Reshaping a minibinder for a UVR domain-containing protein

A phenylalanine set among acidic neighbours marks one end of this binding site, on a UVR domain-containing protein from Stephania yunnanensis. From there the site runs along helices that mix nonpolar side chains with many charged ones. The binder has 64 residues, forming two helices and an acidic tail.

Target sequence: MVFFNSYQTLDPIDPSPTSTSTPLDENDERIDGLVAESVSSEEEFEGIRGGVMEKIGRIRGAVSEVSKLRKEVARNRRKAVETVNLSAVKYREFEEELEEACEAEDFETADRVSERLSEVEKERRSL

Starting binder: MSFEEVNELFREVLKPLIAAQRKGEKPSPELRRAFRELYREFRRSIRFFIYYDLLGDDDDDDDQ

Folding the sequences together gives this model.
Amino acid sequence: MVFFNSYQTLDPIDPSPTSTSTPLDENDERIDGLVAESVSSEEEFEGIRGGVMEKIGRIRGAVSEVSKLRKEVARNRRKAVETVNLSAVKYREFEEELEEACEAEDFETADRVSERLSEVEKERRSL
Amino acid sequence: MSFEEVNELFREVLKPLIAAQRKGEKPSPELRRAFRELYREFRRSIRFFIYYDLLGDDDDDDDQ
Repeated sequence: MVFFNSYQTLDPIDPSPTSTSTPLDENDERIDGLVAESVSSEEEFEGIRGGVMEKIGRIRGAVSEVSKLRKEVARNRRKAVETVNLSAVKYREFEEELEEACEAEDFETADRVSERLSEVEKERRSL
Repeated sequence: MSFEEVNELFREVLKPLIAAQRKGEKPSPELRRAFRELYREFRRSIRFFIYYDLLGDDDDDDDQ
């Protein structure tokens, strides 16, 4: 089967590593570098160090942003869990009240409980 | 059916039951059956809010 052969040789390995078809740019820079390397070796070294420090700064910034996002997500998750726990307790209390009211045929109480359940559900949805 | 829809139906059935209770009358057997059926659905909705909507909350996540 010819199909699977072609898809298999390309896919698992990163089928287009030659995507870096910008070698034309590298050509120009290499020719220039021969002269610069002999004359501005200290300047080239300082440029490399500056580039590394800049990349370190960007990585730190990205890590800081991810850390802030993780803290925000954790905080929102804790708030959601707390809200769920409060709602679950309320729903269970309402269910018990409703069952007792229905057993006693206390329909006014059942109506009041049902109204409060509606309010709790509205509040939960707005979260 | 949604919790709000069940809640509304539940309360609509409660209105004539409350009126009968205030008159000292017994509700009709049909009304009592309707009330019992909607109460069961109401309880089921509450359990969904506790277990499915609040915990994992894919409303229709590929259950059967």

All structures and binding effects described here are computed, and none is measured. Each design mutates the parent sequence, meaning the best binder so far, and is compared with it.

Design 1. The mutation p.Leu14Trp changes a leucine in the binder's first helix that rests against the target's Phe107, Ala110 and Asp111. Predicted affinity is lower, and the model cannot place the binder reliably. Tryptophan may be too large for this spot.

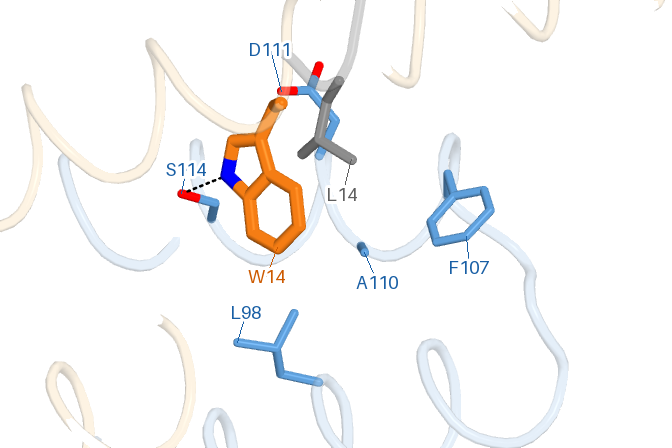
The site of p.Leu14Trp near the target's Phe107, Ala110 and Asp111, with the old side chain gray, the new one orange and target residues blue. Throughout, dashed lines are the polar contacts of just the one model drawn; only those that persist from model to model count as bonds in the text.

Design 2. Just past the second helix, p.Leu54Phe replaces a leucine touching the target's Val84 and Arg124. Computed binding holds about level, so the parent sequence stays. The binder shifts and the ring finds no lasting partner, suggesting that the leucine's contacts matter little.

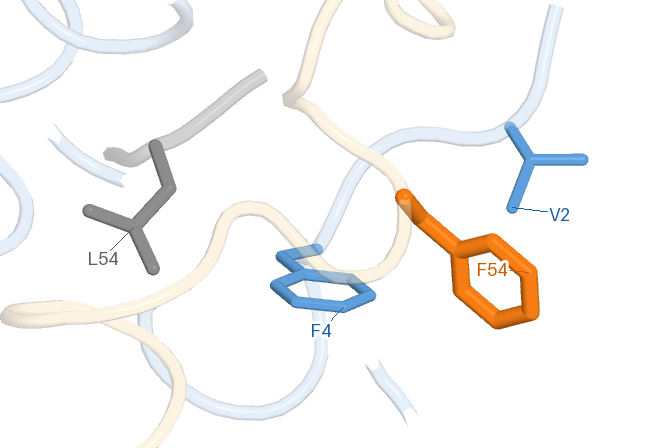
The p.Leu54Phe mutation with the old binder overlaid on the new pose, alongside the target's Val2 and Phe4.

Design 3. With p.Leu14Gly, the side chain lying against the target's Phe107, Ala110 and Asp111 is removed altogether. Predicted affinity is about the same, and the mutation is not kept. Glycine makes no stable contact, and the binder's Leu54 also leaves the target's Arg124. The contacts do not explain why these losses cost so little.

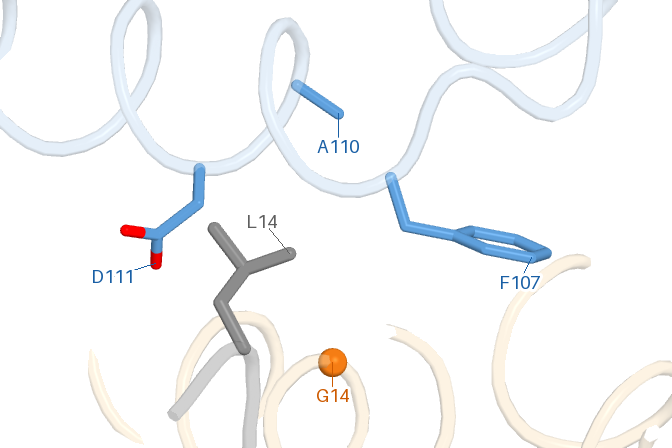
A view of p.Leu14Gly beside the target's Phe107, Ala110 and Asp111.

Design 4. Here p.Phe3Tyr alters a first-helix ring lying on the target's Leu117 and Glu121, while p.Phe42Ala removes a second-helix ring from its Leu98 and Leu117. The pair is level with the parent sequence by the score and is set aside. Tyrosine hydrogen-bonds to Glu121, alanine only grazes Leu98, and some packing elsewhere disappears. A gain could be offsetting a loss, or neither mutation may matter much.

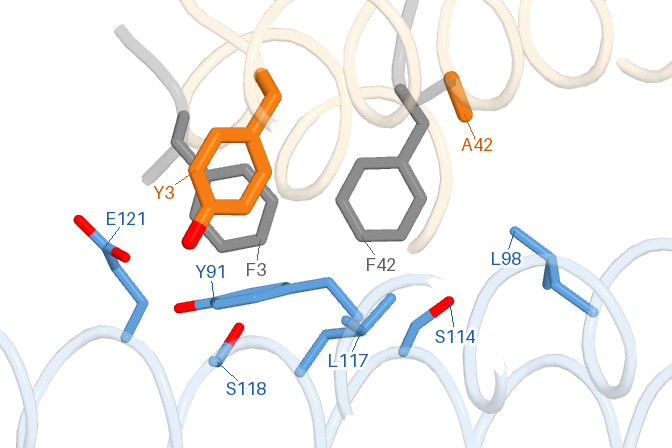
The mutations p.Phe3Tyr and p.Phe42Ala among target residues including Leu98, Leu117 and Glu121.

Design 5. This design combines p.Ile18Tyr, where the first helix meets the target's Phe107, Glu108 and Asp111, with p.Arg43His, where the second forms a salt bridge to its Glu95. Computed binding goes down, and no dependable pose emerges. Tyrosine adds bulk, while histidine is shorter than arginine and mostly uncharged, so either could be responsible.

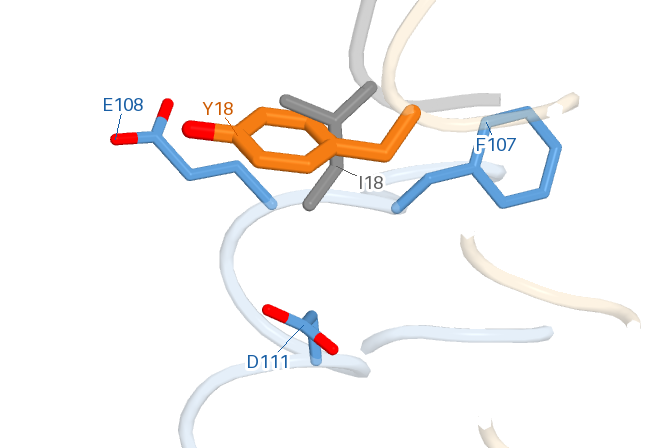
Position of p.Ile18Tyr next to the target's Phe107, Glu108 and Asp111.

Design 6. Near the start of the first helix, p.Glu4Leu replaces a glutamate that touches the target's Arg125 and forms a salt bridge with it. Predicted affinity is much higher, and this becomes the parent sequence. Leucine lies across the target's Ser118, Glu121, Lys122 and Arg125. Long charged side chains have nonpolar stems, and covering them probably repays more than an exposed salt bridge does. Removing a negative charge near Glu121 may help too.

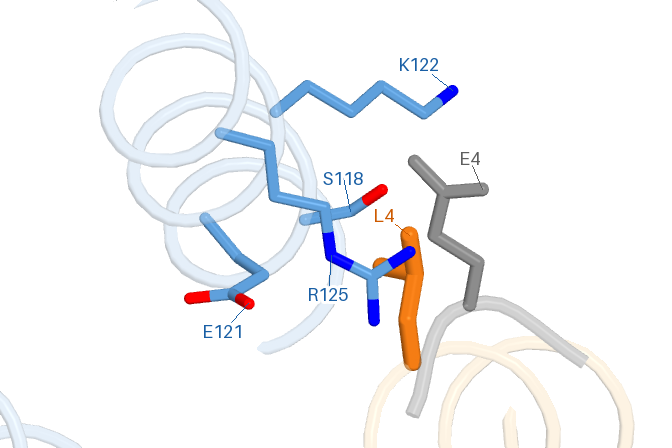
The p.Glu4Leu mutation with the target's Ser118, Glu121, Lys122 and Arg125.

Design 7. Two neighbours change in p.Leu17Ile and p.Ile18Gln. Both original residues touch the target's Phe107, and the binder's Ile18 also reaches Glu108 and Asp111. Computed binding hardly moves, leaving the parent sequence in place. Ile17 still meets Phe107, but Gln18 retains only Asp111, and salt bridges to the target's Glu108 and Glu95 vanish. Those bridges appear dispensable here.

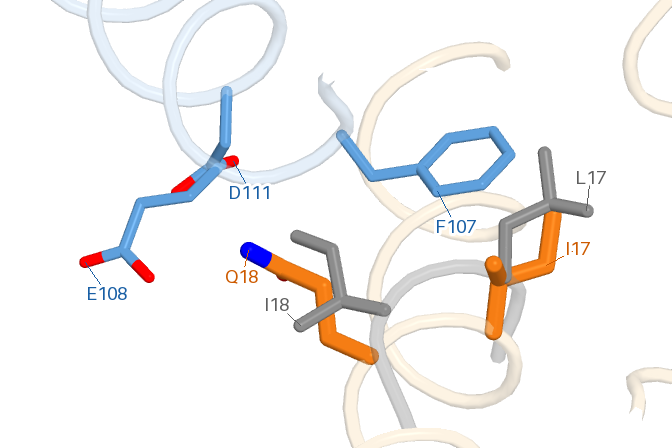
The mutations p.Leu17Ile and p.Ile18Gln beside the target's Phe107, Glu108 and Asp111.

Design 8. The mutation p.Leu14Ile revisits the leucine on the target's Phe107, Ala110 and Asp111, while p.Leu55Gln changes a tail residue touching its Ala88. The result is inferior by the score. Isoleucine loses Phe107, and glutamine merely brushes the target's Val84, Asn85 and Ala88. Since glycine is tolerated at position 14, lost packing there is an incomplete explanation. Isoleucine's branching or the tail mutation could be the cause.

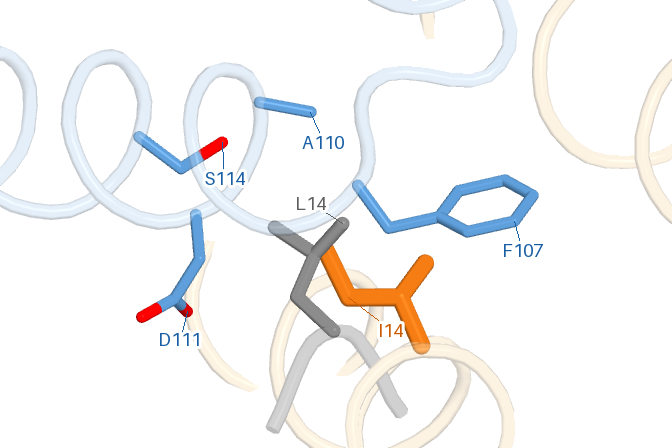
A close-up of p.Leu14Ile with the target's Phe107, Ala110, Asp111 and Ser114.

Design 9. Three mutations arrive together: p.Phe3Ala at a ring touching the target's Tyr91, Leu117 and Glu121, p.Leu17Tyr against its Phe107, and p.Tyr39His over its Leu98, Glu99 and Cys102. Computed binding goes down sharply. The pose moves, Ala3 has no steady partner and His39 loses Leu98, though Tyr17 keeps Phe107. Uncovering two nonpolar patches is a plausible cause, but no single mutation can be blamed.

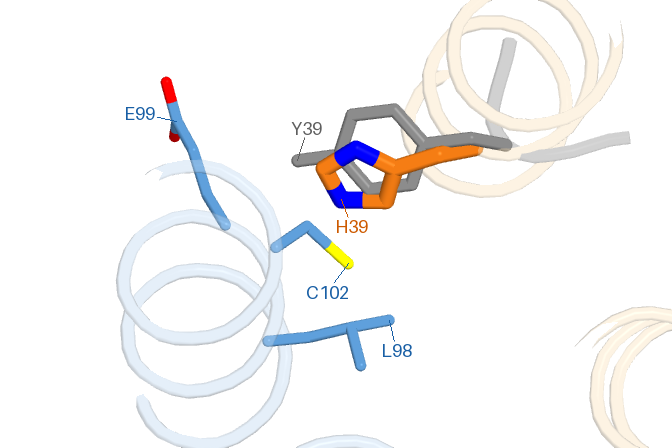
The p.Tyr39His mutation near the target's Leu98, Glu99 and Cys102.

Design 10. In p.Leu4Val, the leucine spanning the target's Ser118, Glu121, Lys122 and Arg125 is shortened, and p.Ile50Met changes a second-helix residue on its Tyr91 and Arg92. Predicted affinity is lower. Methionine keeps both partners and adds Ala88, whereas valine scarcely reaches Glu121. This points to insufficient reach at position 4, although the binder's Phe49 also loses Tyr91.

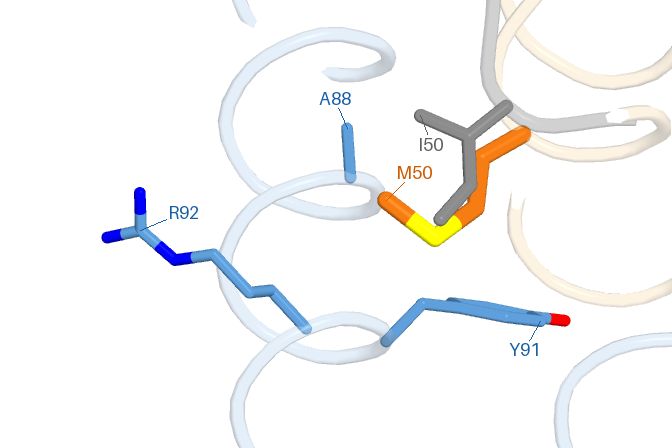
A view of p.Ile50Met with the target's Ala88, Tyr91 and Arg92.

Design 11. Aromatic side chains enter through p.Phe10Trp, p.Ile18Tyr and p.Ile50Tyr. The original residues touch, respectively, the target's Leu98, its Phe107, Glu108 and Asp111, and its Tyr91 and Arg92. This combination is far inferior by the score. Trp10 trades Leu98 for Cys102 and hydrogen-bonds to Ser114, Tyr18 hydrogen-bonds to Glu108, and Tyr50 meets Ser87 and Tyr91. The binder shifts, and the combined bulk probably disturbs more than the new bonds repay.

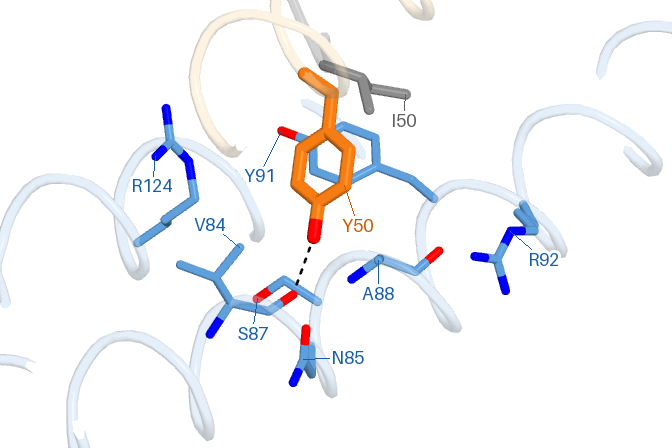
The p.Ile50Tyr mutation among target residues including Ser87, Ala88, Tyr91 and Arg92.

Design 12. This design makes p.Phe10Thr opposite the target's Leu98, p.Leu14Trp against its Phe107, Ala110 and Asp111, and p.Leu55Tyr at its Ala88. Predicted affinity is much lower, with no trustworthy pose. Tryptophan at position 14 is unfavorable on its own, and losing the ring over Leu98 may compound the problem.

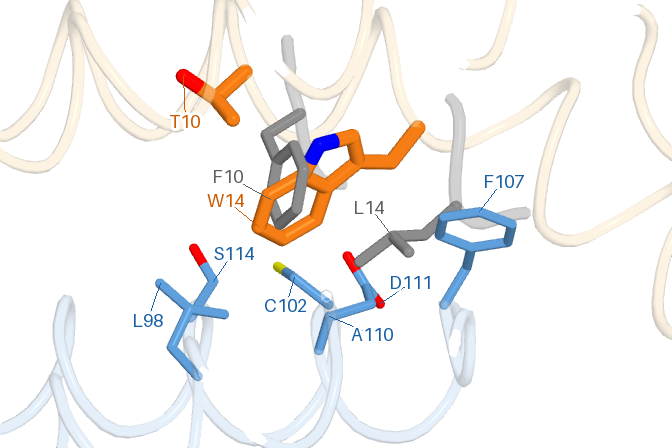
The mutations p.Leu14Trp and p.Phe10Thr near the target's Leu98, Phe107, Ala110 and Asp111.

Design 13. In the tail, p.Leu54Glu replaces a leucine now touching the target's Ser87, Ala88 and Tyr91, and p.Asp62Glu changes a residue with no regular partner. Computed binding goes up, and both mutations join the parent sequence. Neither glutamate holds a steady contact, so the interface offers no clear explanation. A more polar tail may simply sit more comfortably in water.

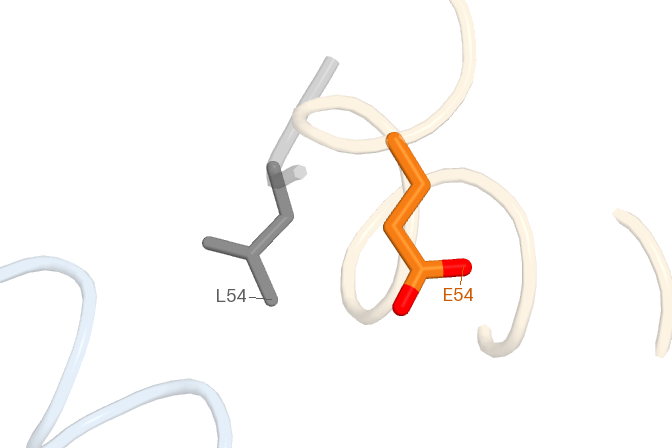
The p.Leu54Glu mutation with the old binder overlaid on the new pose and no target residue close enough to draw.

Design 14. The mutation p.Leu14His puts a polar ring where leucine meets the target's Phe107, Ala110 and Asp111. Computed binding goes down steeply. Histidine hydrogen-bonds to Asp111 and touches Ala110 but loses Phe107. Taken with the glycine and tryptophan results, this suggests that an ill-fitting side chain costs more here than an empty space.

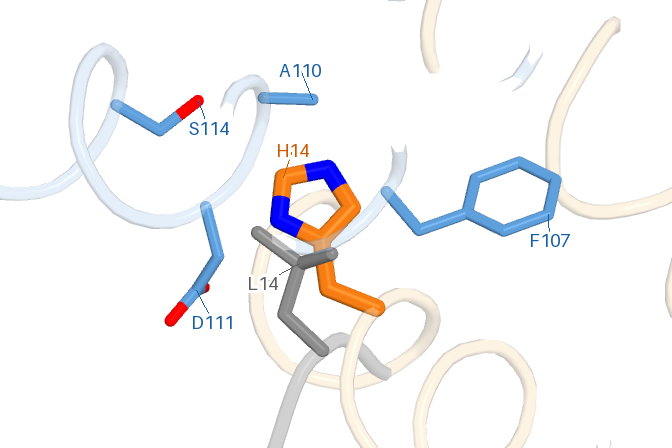
A close-up of p.Leu14His beside the target's Phe107, Ala110 and Asp111.

Design 15. Here p.Leu4Phe changes the residue on the target's Ser118, Glu121, Lys122 and Arg125. It comes with p.Tyr39Phe, over the target's Leu98 and Cys102, and p.Phe49Val, against its Tyr91, Glu121 and Arg124. The trio is superior by the score and is carried forward. Phe4 keeps all but Ser118, Phe39 adds Glu99, and Val49 gives up Glu121. The binder's Arg47 also gains a salt bridge to Glu99. The second helix may sit more snugly, but the credit cannot be divided.

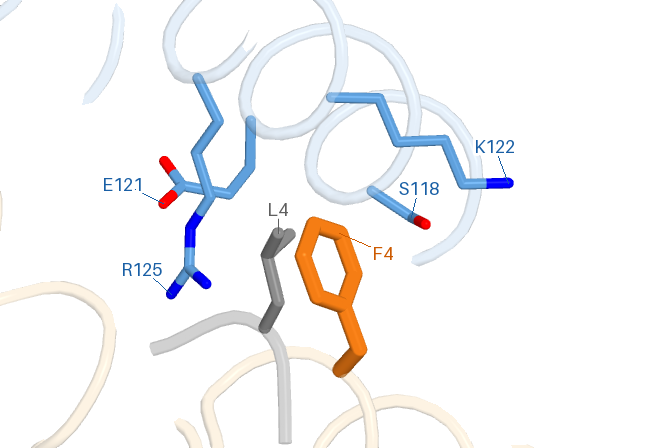
The p.Leu4Phe mutation with the target's Ser118, Glu121, Lys122 and Arg125.

Design 16. Further along the tail, p.Asp59Pro replaces an aspartate with no lasting target contact. Predicted affinity is essentially unchanged, so the mutation is left out. Proline has no partner either. Salt bridges appear from the binder's Asp53 and Glu54 to the target's Arg124 and Arg92, but seem to add little.

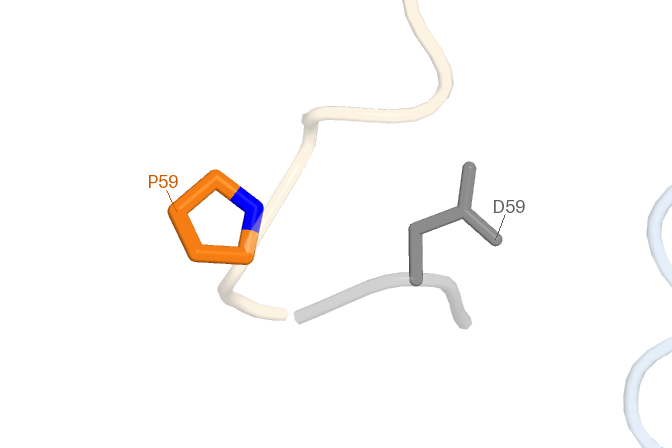
The p.Asp59Pro mutation with the old binder overlaid on the new pose and no target residue within drawing range.

The best binder overall is design 15, which carries p.Glu4Phe, p.Tyr39Phe, p.Phe49Val, p.Leu54Glu and p.Asp62Glu relative to the start. Its predicted affinity is much higher than the starting binder's, and its interface is modelled with confidence.

Final binder: MSFFEVNELFREVLKPLIAAQRKGEKPSPELRRAFRELFREFRRSIRFVIYYDELGDDDDDEDQ

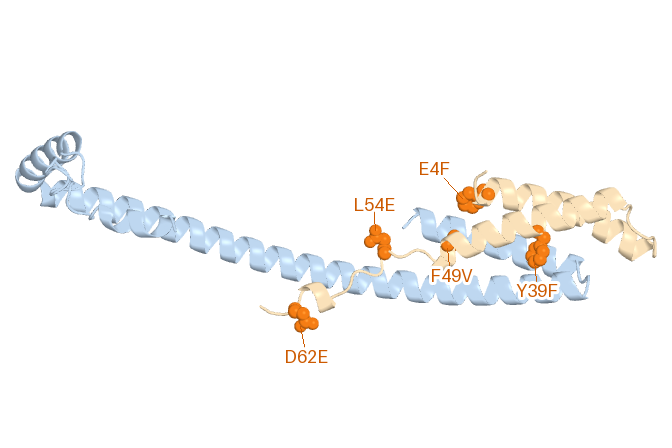
The final complex, with the target pale blue, the binder pale orange and side chains that differ from the start shown as orange spheres.

For this target, the predictions favor nonpolar coverage, even over charged residues. The clearest case is binder position 4, where leucine or phenylalanine reaches across the target's Glu121, Lys122 and Arg125. The binder's Phe3, Phe10, Phe39, Phe42 and Ile46 cover the stretch formed by the target's Tyr91, Leu98 and Leu117, with Val49 and Ile50 also on Tyr91. Its Leu14, Leu17, Ile18 and Phe35 surround the target's Phe107. Binder arginines 11, 22, 43 and 47 pair with nearby acidic residues, though several salt bridges come and go with little computed effect. The tail can be polar.

The predictions disfavor tryptophan or histidine at binder position 14. Less certainly, since these mutations come in combinations, they argue against valine at 4, tyrosine at 18, and shrinking the rings at 3 and 39 together. Above all, they favor nonpolar side chains sized to fit, since extra hydrogen bonds do not rescue a poorly fitting design.